# Editing an antibody Fv against a DUF3617 family protein

Target, a DUF3617 family protein from Sphingomonadales: MLTALLILAASATGPSADPLAQARAGKVQCVMPNEATKTCMGLTSYKINADGSFETTTTLLIAPQPLITMTVKSPGTVKDGALCGPVNKADFEAALIEMDGKPANDAVVSAVRGQMAGALAPMDGKMGCGTEAPDGTVTVTLDGVAHPEMTQKTKWVNPGDGYKVGQ

Starting Fv: VH: EVQLVESGGGLVRPGRSLRLSCTVSGFTLRFYDISWVRQAPGKGLEWISFIRIFLLIITKEYAASVKGRFTISRDDSKNIAYLQMNSLKTEDTAVYYCTRSDILLRIVGNGDGMDVWGQGTTVTVSS VL: DIQMTQSPSSLSASVGDRVTITCRTSQDVSKGLAWYQQKPGKAPKLLIFDATKLHTGVPSRFSGSGSGTVFTLTISSLQPEDFAAYYCQQNKYGRHTFGQGTRLEIK

Folding the sequences together gives this model.
């Protein structure tokens, strides 16, 4: 069984690459954007620490109707022009599960966490790294091994640009 | 109208390969499992594989009888799923169905089952 | 893999009869059990999901019951169009195995 995990990682752009440049500019990263509706399958914000490490807060679309989302916090570091962080099942088990903008009930939380735990099991403890191409495509490695099936299109947007998690 | 249509079946010799396609319409593939189920002549249903995308995580499972020989994939932007069948054996002779399940709606208690099936495509493996 | 055993494997009945088909699982699958009908030369149709819930468009003479390891499909008053093969399937765990099937024939 091949289980793909998308760890949202930010970019290196062009020949002069600070992969956190867009995050330092206050932008957030829209994963799999739909421009017609200004929606994202995932939306990542960054908190950058003084030592150059960072924390991501990622909100992921679970279901569009009712709207169910999962918000995960994960640590990250810059490595060789890539944004890297461990895949920790515990971060997803601690994630906030919402339904229509409110905390989800225990049954929904349990169902979402159960599905996530099963999907993450083969990757737990591996180091995920994302490298962004200039077109916003992010490629992924796990423990240095390429996973082309995890490639995602992304777009950096300002918080005021109206992009939100949805279908 | 929700539809799945299989294609790519045919007659092949043992040891050869075939690729089956499942083209979907009338629904958003992203929020469904796609499964392959086969039925040998005169036999019951045998589950073969599913592919799920959940939170951008791809999960695949295979029946023991086909693991290592068959590969399931999907391209949601093209509304298509595939079953690559390598090293075919005579016991792989069957009608192959693709079907969908709304696994995401299980989360909210809306049910889980293979609610729409294709018409099937026949694979015959013989010398 | 979860073993799925249906009983009986075949059954003869008359129009108007009440028919019961049983599915036993080797592990507790909670309510992760579905029932399907298949007529010769046709794709299967979903009848029951989550052990007990009737799929849209399925006549109310069909019902499902059970949880855990023992499940039952009941047809309360058999109609001519109900003569078919019936399959249970678990979908709680990994490999979504089917039962071996029950053939329901006209007496």
């Amino acid at each position: 069984m091949l289980t793909a995990l998308l760890i949202l990682a930010a970019s290196a752009t062009g020949p002069s690459a600070d992969p956190l440049a867009q995050a330092r500019a206050g932008k957030v990263q829209c994963v799999m954007p739909n421009e017609a509706t200004k929606t994202c399958m995932g939306l990542t914000s960054y908190k950058i620490n003084a030592d150059g490490s960072f924390e991501t807060t990622t909100t992921l679309l679970i279901a569009p109707q009712p709207l169910i989302t999962m918000t995960v916090k994960s640590p990250g570091t810059v490595k060789d022009g890539a944004l890297c962080g461990p895949v920790n099942k515990a971060d997803f088990e601690a994630a906030l599960i919402e339904m229509d903008g409110k905390p989800a009930n225990d049954a929904v939380v349990s169902a979402v966490r159960g599905q996530m735990a099963g999907a993450l099991a083969p990757m737990d403890g591996k180091m995920g790294c994302g490298t962004e191409a200039p077109d916003g495509t992010v490629t992924v490695t796990l423990d240095g091994v390429a996973h082309p099936e995890m490639t995602q299109k992304t777009k950096w947007v300002n918080p005021g640009d109206g992009y939100k998690v949805g279908q | 109208e929700v539809q799945l249509v299989e294609s790519g079946g045919g007659l092949v010799r043992p040891g050869r390969s075939l690729r089956l396609s499942c083209t979907v319409s009338g629904f958003t593939l992203r929020f469904y499992d796609i499964s392959w189920v086969r039925q040998a002549p005169g036999k019951g249903l045998e589950w073969i594989s599913f592919i799920r995308i959940f939170l951008l995580i791809i999960t695949k499972e295979y029946a023991a009888s086909v693991k290592g020989r068959f590969t399931i994939s999907r391209d949601d932007s093209k509304n298509i799923a595939y079953l690559q069948m390598n090293s075919l054996k005579t016991e792989d002779t069957a009608v192959y169905y693709c079907t969908r399940s709304d696994i995401l709606l299980r989360i909210v208690g809306n049910g889980d089952g293979m609610d729409v099936w294709g018409q099937g495509t026949t694979v015959t493996v013989s010398s | 893999d979860i073993q799925m055993t249906q009983s009986p494997s075949s059954l003869s009945a008359s129009v108007g009869d009440r028919v019961t088909i049983t599915c036993r699982t080797s592990q507790d699958v909670s309510k992760g059990l579905a029932w399907y009908q298949q007529k010769p030369g046709k794709a299967p149709k979903l009848l029951i999901f989550d052990a007990t819930k009737l799929h849209t468009g399925v006549p109310s003479r069909f019902s499902g019951s059970g949880s855990g390891t023992v499940f039952t499909l009941t047809i309360s008053s058999l109609q001519p169009e109900d003569f078919a093969a019936y399959y249970c399937q678990q979908n709680k765990y990994g490999r979504h195995t089917f039962g071996q099937g029950t053939r329901l024939e006209i007496k």

The site combined a target helix carrying Gln115 and Met116, strand residues Met41 and Leu60 to Ile62, and nearby loops. Binder residues are prefixed H: (heavy) or L: (light) and numbered sequentially along each chain; unprefixed residues are the target's. All structures and binding outcomes here came from computational prediction, not measurement. Each mutant was made from, and compared with, the best design so far, the incumbent.

## H:Arg52Asn and H:Leu56Met

Predicted affinity following H:Arg52Asn and H:Leu56Met turned out higher, making this mutant the incumbent. In CDR-H2, the arginine's hydrogen bond to Gln115 was lost, and the asparagine found no lasting partner. H:Leu56 had only grazed the target, whereas methionine settled against Met1 and Met41. Its flexible side chain may have fitted better, though neither edit was tested alone.

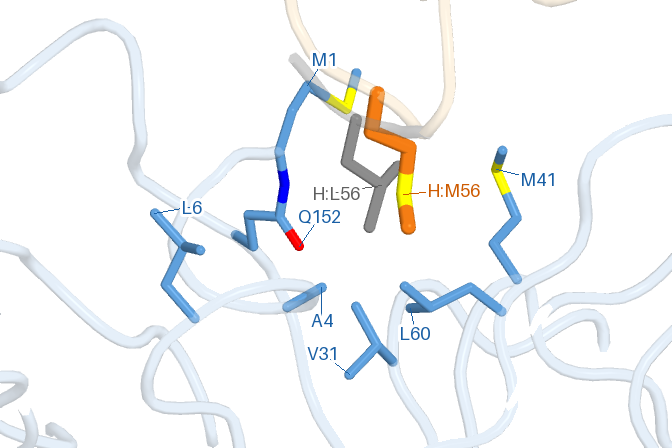
H:Leu56Met near Met1, Val31 and Met41, with the old side chain gray, the new one orange and target residues blue. Only one of the repeated predictions is pictured each time, with dashes for its possible hydrogen bonds; only those that persist from model to model count as bonds in the text.

## H:Leu55Ile and H:Ile57Pro

With H:Leu55Ile and H:Ile57Pro, predicted binding came out far weaker. H:Leu55 had lain against Leu60, Ile62 and Met116, and H:Ile57 against Leu2, Ala119 and Leu120. The mutant could not be placed reliably, but proline or a β-branched side chain might have distorted CDR-H2.

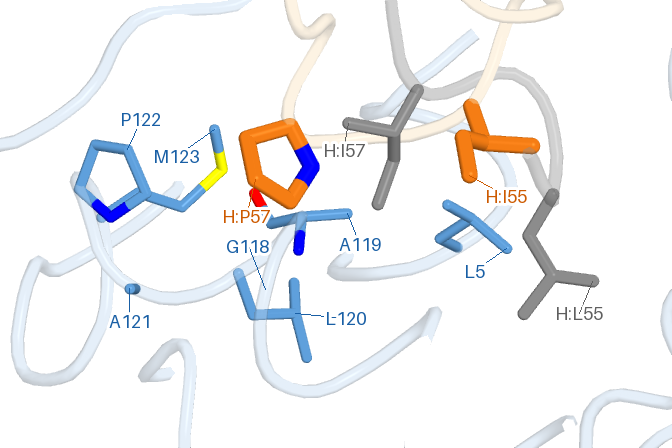
H:Leu55Ile and H:Ile57Pro, laid onto the earlier design's pose, near Leu5, Ala119 and Leu120.

## H:Phe54Leu and H:Leu55Gly

The mutant carrying H:Phe54Leu and H:Leu55Gly showed greatly increased predicted affinity and became the incumbent. H:Leu54 kept the phenylalanine's contacts with Ile62, Gln115 and Met116, losing Val112, while H:Gly55 only brushed the target. H:Thr59 gained Ala119 as H:Ile57 lost it, H:Met56 left Met1, and the backbone of H:Arg106 hydrogen-bonded to Gln115. Removing bulk plausibly let the loops reseat.

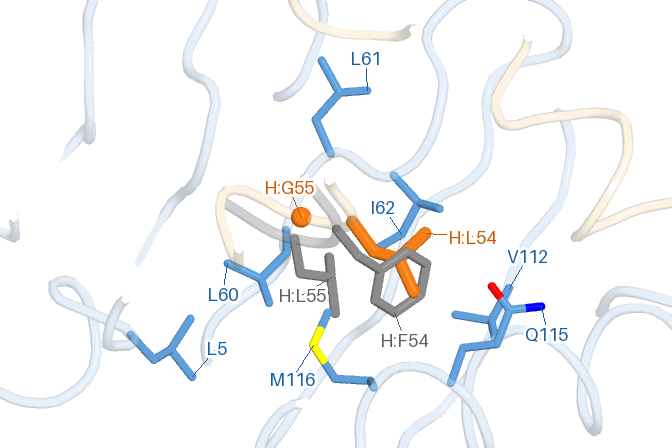
H:Phe54Leu and H:Leu55Gly beside Leu60, Ile62, Gln115 and Met116.

## H:Leu54Ile and H:Arg106Lys

Affinity after H:Leu54Ile and H:Arg106Lys was predicted to be lower. Isoleucine touched the same residues as leucine. In CDR-H3, lysine stayed against Gln115 but lacked the arginine's backbone and side-chain hydrogen bonds, the more visible explanation.

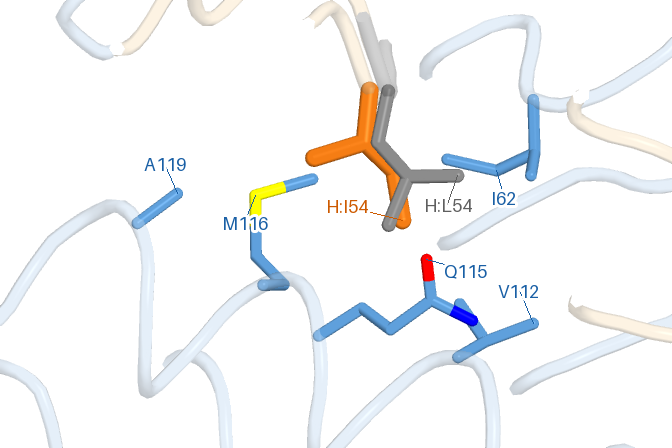
H:Leu54Ile among Ile62, Gln115 and Met116.

## H:Gly55Val and H:Ile103Leu

With H:Gly55Val and H:Ile103Leu, modelled binding was far weaker. Valine restored packing against Leu60, Ile62 and Met116, but Ala119 passed from H:Thr59 back to H:Ile57. Position H:103 still only skimmed Ile62. Filling the space at H:55 may have undone the reseating.

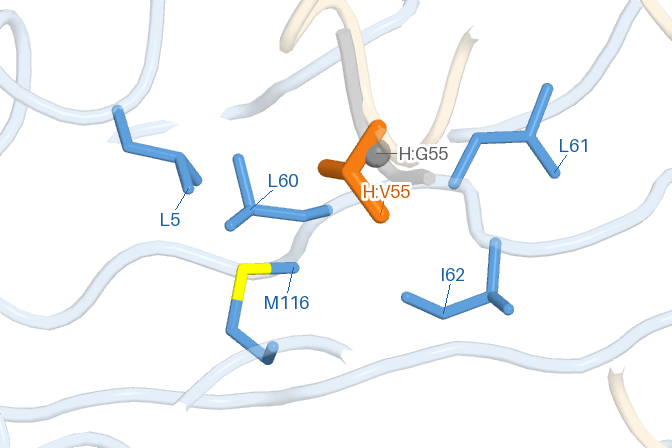
H:Gly55Val facing Leu60, Ile62 and Met116.

## H:Leu54Asn

H:Leu54Asn alone sharply decreased predicted affinity. Asparagine lost Ile62 and made only glancing contact with Gln115, Met116 and Ala119, while H:Ile57 picked up Ala119. The amide is close to leucine in size, so this spot appeared to need a hydrophobic group.

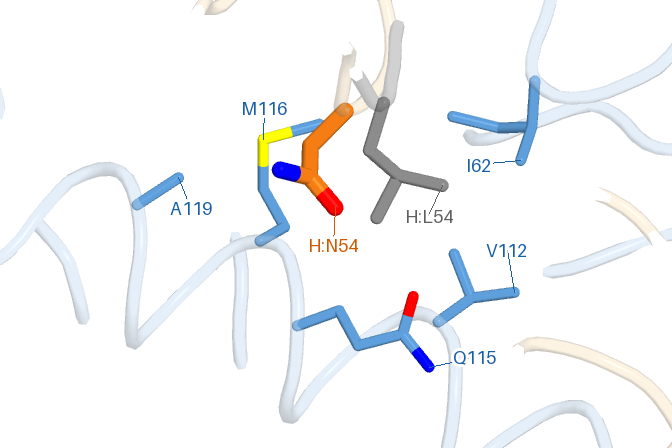
H:Leu54Asn near Ile62, Gln115, Met116 and Ala119.

## H:Thr28Asp

Computed affinity following H:Thr28Asp turned out higher, and this mutant became the incumbent. The CDR-H1 threonine had scarcely reached Gln167, the target's last residue; aspartate hydrogen-bonded to it. A carboxylate is a good acceptor for a glutamine amide, which probably explained the gain.

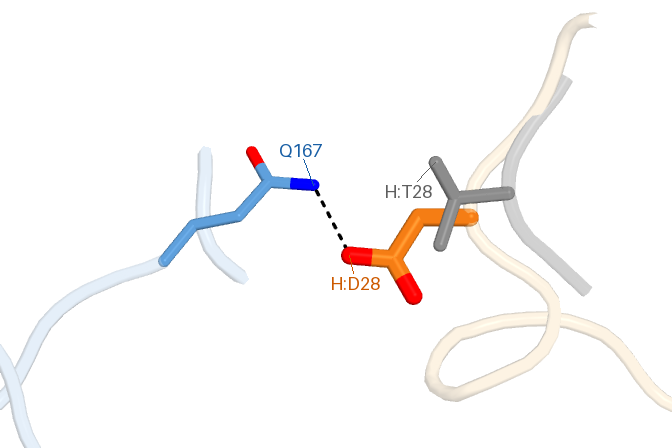
H:Thr28Asp beside Gln167.

## H:Val108Thr

With H:Val108Thr, predicted binding came out about equal, so the incumbent stayed. The CDR-H3 valine had lightly touched the target's Met99 and Val108. Threonine sat more firmly against the latter, to no evident benefit.

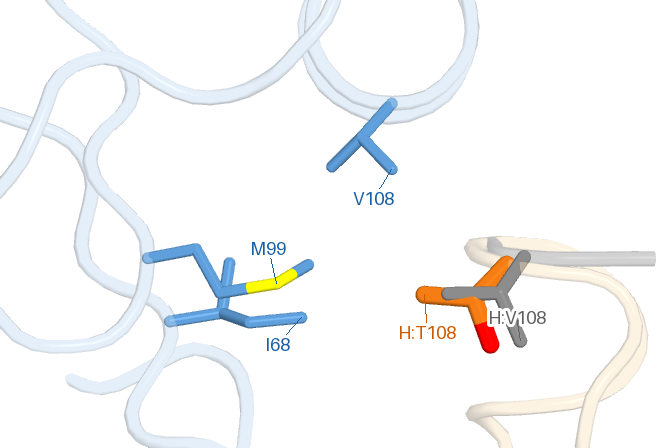
H:Val108Thr near the target's Ile68, Met99 and Val108.

## H:Phe31Val and H:Ile103Tyr

The H:Phe31Val and H:Ile103Tyr mutant had greatly decreased predicted affinity. The phenyl ring had spanned Met41, Leu61, Ala63, Pro64 and Gln167; valine kept only Gln167. The H:Asp28 hydrogen bond and the H:Thr59 contact also disappeared. Tyrosine met Ile62 and Ala63 and hydrogen-bonded to the Ile62 backbone, as H:Arg30 did to that of Met32, but these gains apparently could not offset the losses.

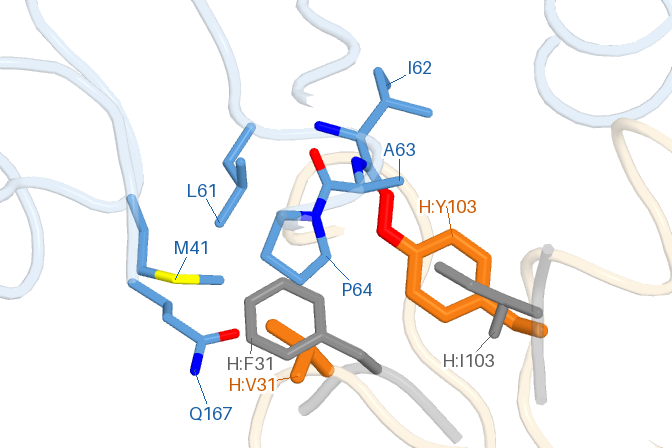
H:Phe31Val and H:Ile103Tyr around Met41, Leu61, Ile62 and Pro64.

## H:Ile58Val and H:Val108Ile

Predicted affinity after H:Ile58Val and H:Val108Ile was essentially unchanged, and the incumbent stood. Position H:58 exchanged Thr3 for Leu2, and H:108 remained loosely against the target's Met99 and Val108. Both seemed tolerant of conservative edits.

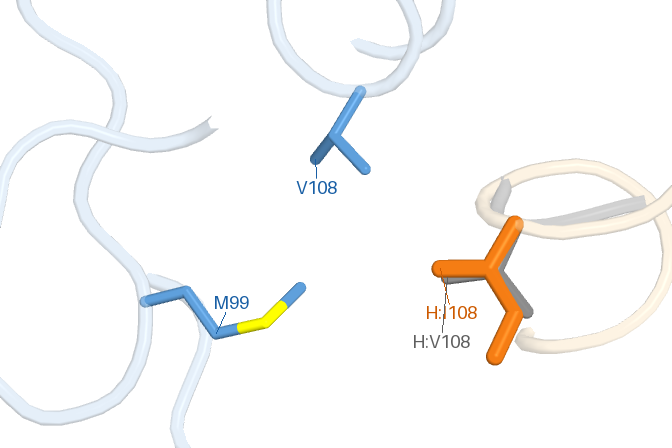
H:Val108Ile near the target's Met99 and Val108.

## H:Asp28Ser and H:Ile107Val

With H:Asp28Ser and H:Ile107Val, binding was predicted to be weaker. Serine failed to keep the hydrogen bond to Gln167, the likelier cause. The shorter valine still met Val112, and H:Val108 gained firmer contact with the target's Val108.

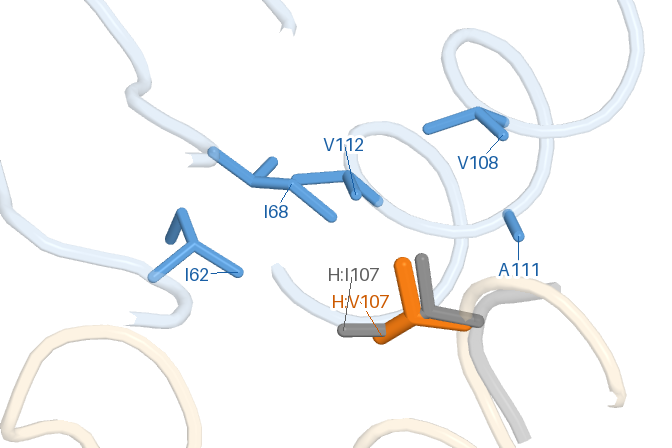
H:Ile107Val near the target's Val108, Ala111 and Val112.

## H:Leu104Phe and H:Arg106Trp

H:Leu104Phe with H:Arg106Trp sharply decreased computed affinity. At H:104, phenylalanine kept Pro66 but traded Ala63 for Ile68. Tryptophan lay against Gln115 without the arginine's hydrogen bonds. H:Phe31 also lost Ala63, and Ala119 returned from H:Thr59 to H:Ile57, suggesting that the added rings shifted the wider interface.

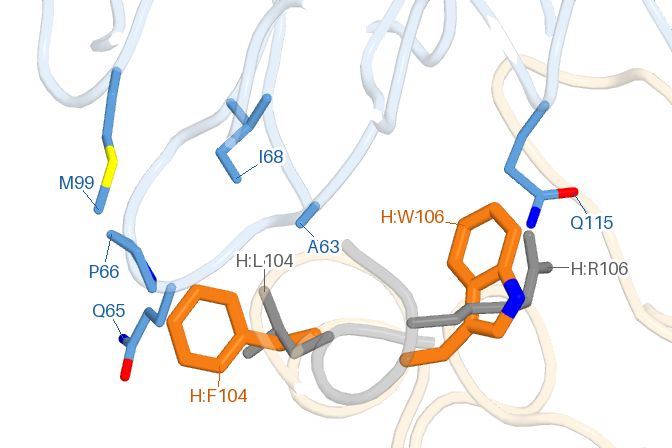
H:Leu104Phe and H:Arg106Trp near Ala63, Pro66, Ile68 and Gln115.

## H:Asp28Thr and H:Arg106Lys

Modelled affinity following H:Asp28Thr and H:Arg106Lys turned out far lower. Threonine gave up the hydrogen bond to Gln167. Lysine kept the backbone bond to Gln115 this time, but not the side-chain one. The drop exceeded the earlier gain from aspartate, suggesting that arginine's guanidinium mattered too.

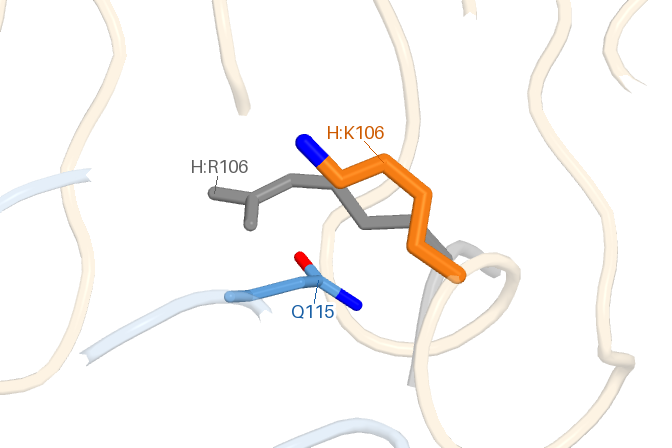
H:Arg106Lys beside Gln115.

## H:Gly55Leu and L:Lys92His

With H:Gly55Leu and L:Lys92His, predicted binding came out far weaker. No dependable pose emerged, so contacts could not explain it. L:Lys92, in CDR-L3, had made no persistent target contact, so suspicion fell on H:55, although leucine had been accommodated there in the starting loop.

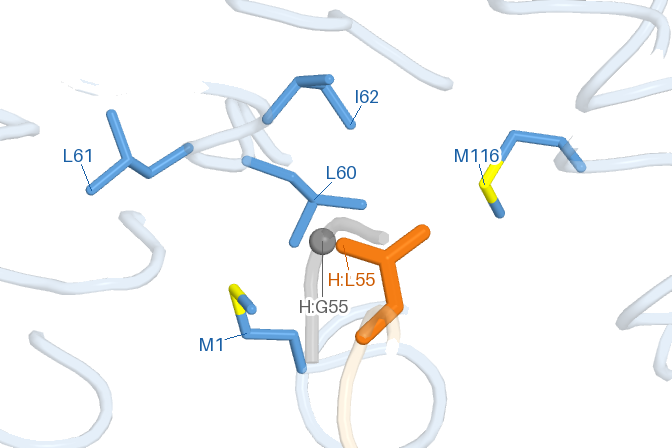
H:Gly55Leu near Leu60, Leu61, Ile62 and Met116.

## What the target wants

The best design was the H:Thr28Asp mutant, which also carried H:Arg52Asn, H:Phe54Leu, H:Leu55Gly and H:Leu56Met. Its interface was confidently modelled, and its predicted binding was far stronger than at the start.

Final Fv: VH: EVQLVESGGGLVRPGRSLRLSCTVSGFDLRFYDISWVRQAPGKGLEWISFINILGMIITKEYAASVKGRFTISRDDSKNIAYLQMNSLKTEDTAVYYCTRSDILLRIVGNGDGMDVWGQGTTVTVSS VL: DIQMTQSPSSLSASVGDRVTITCRTSQDVSKGLAWYQQKPGKAPKLLIFDATKLHTGVPSRFSGSGSGTVFTLTISSLQPEDFAAYYCQQNKYGRHTFGQGTRLEIK

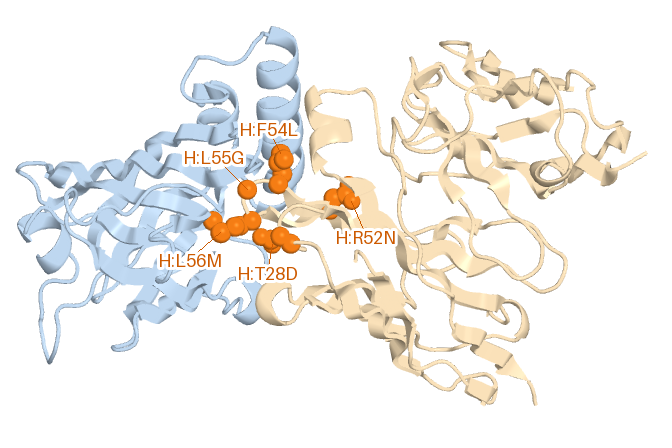
The final complex, target pale blue and binder pale orange, with side chains that differ from the start as orange spheres.

The predictions favored a hydrophobic, heavy-chain interface with well-placed hydrogen bonds. The clearest preferences, each from a single edit, were leucine over asparagine at H:54, against Ile62 and Met116, and aspartate over threonine at H:28, facing Gln167. Paired edits pointed to glycine at H:55, methionine at H:56 against Val31 and Met41, an aromatic ring at H:31 over Leu61 and Pro64, and arginine at H:106 for Gln115. H:Ile57, H:Leu104 and H:Ile107 supplied further nonpolar packing, while H:58 and H:108 tolerated small changes.

The predictions argued against a polar H:54, refilling H:55, shrinking H:31, or giving up the hydrogen bonds to Gln115 and Gln167 made by H:Arg106 and H:Asp28. Proline at H:57 and large rings at H:104 and H:106 were also suspect, though never tested alone.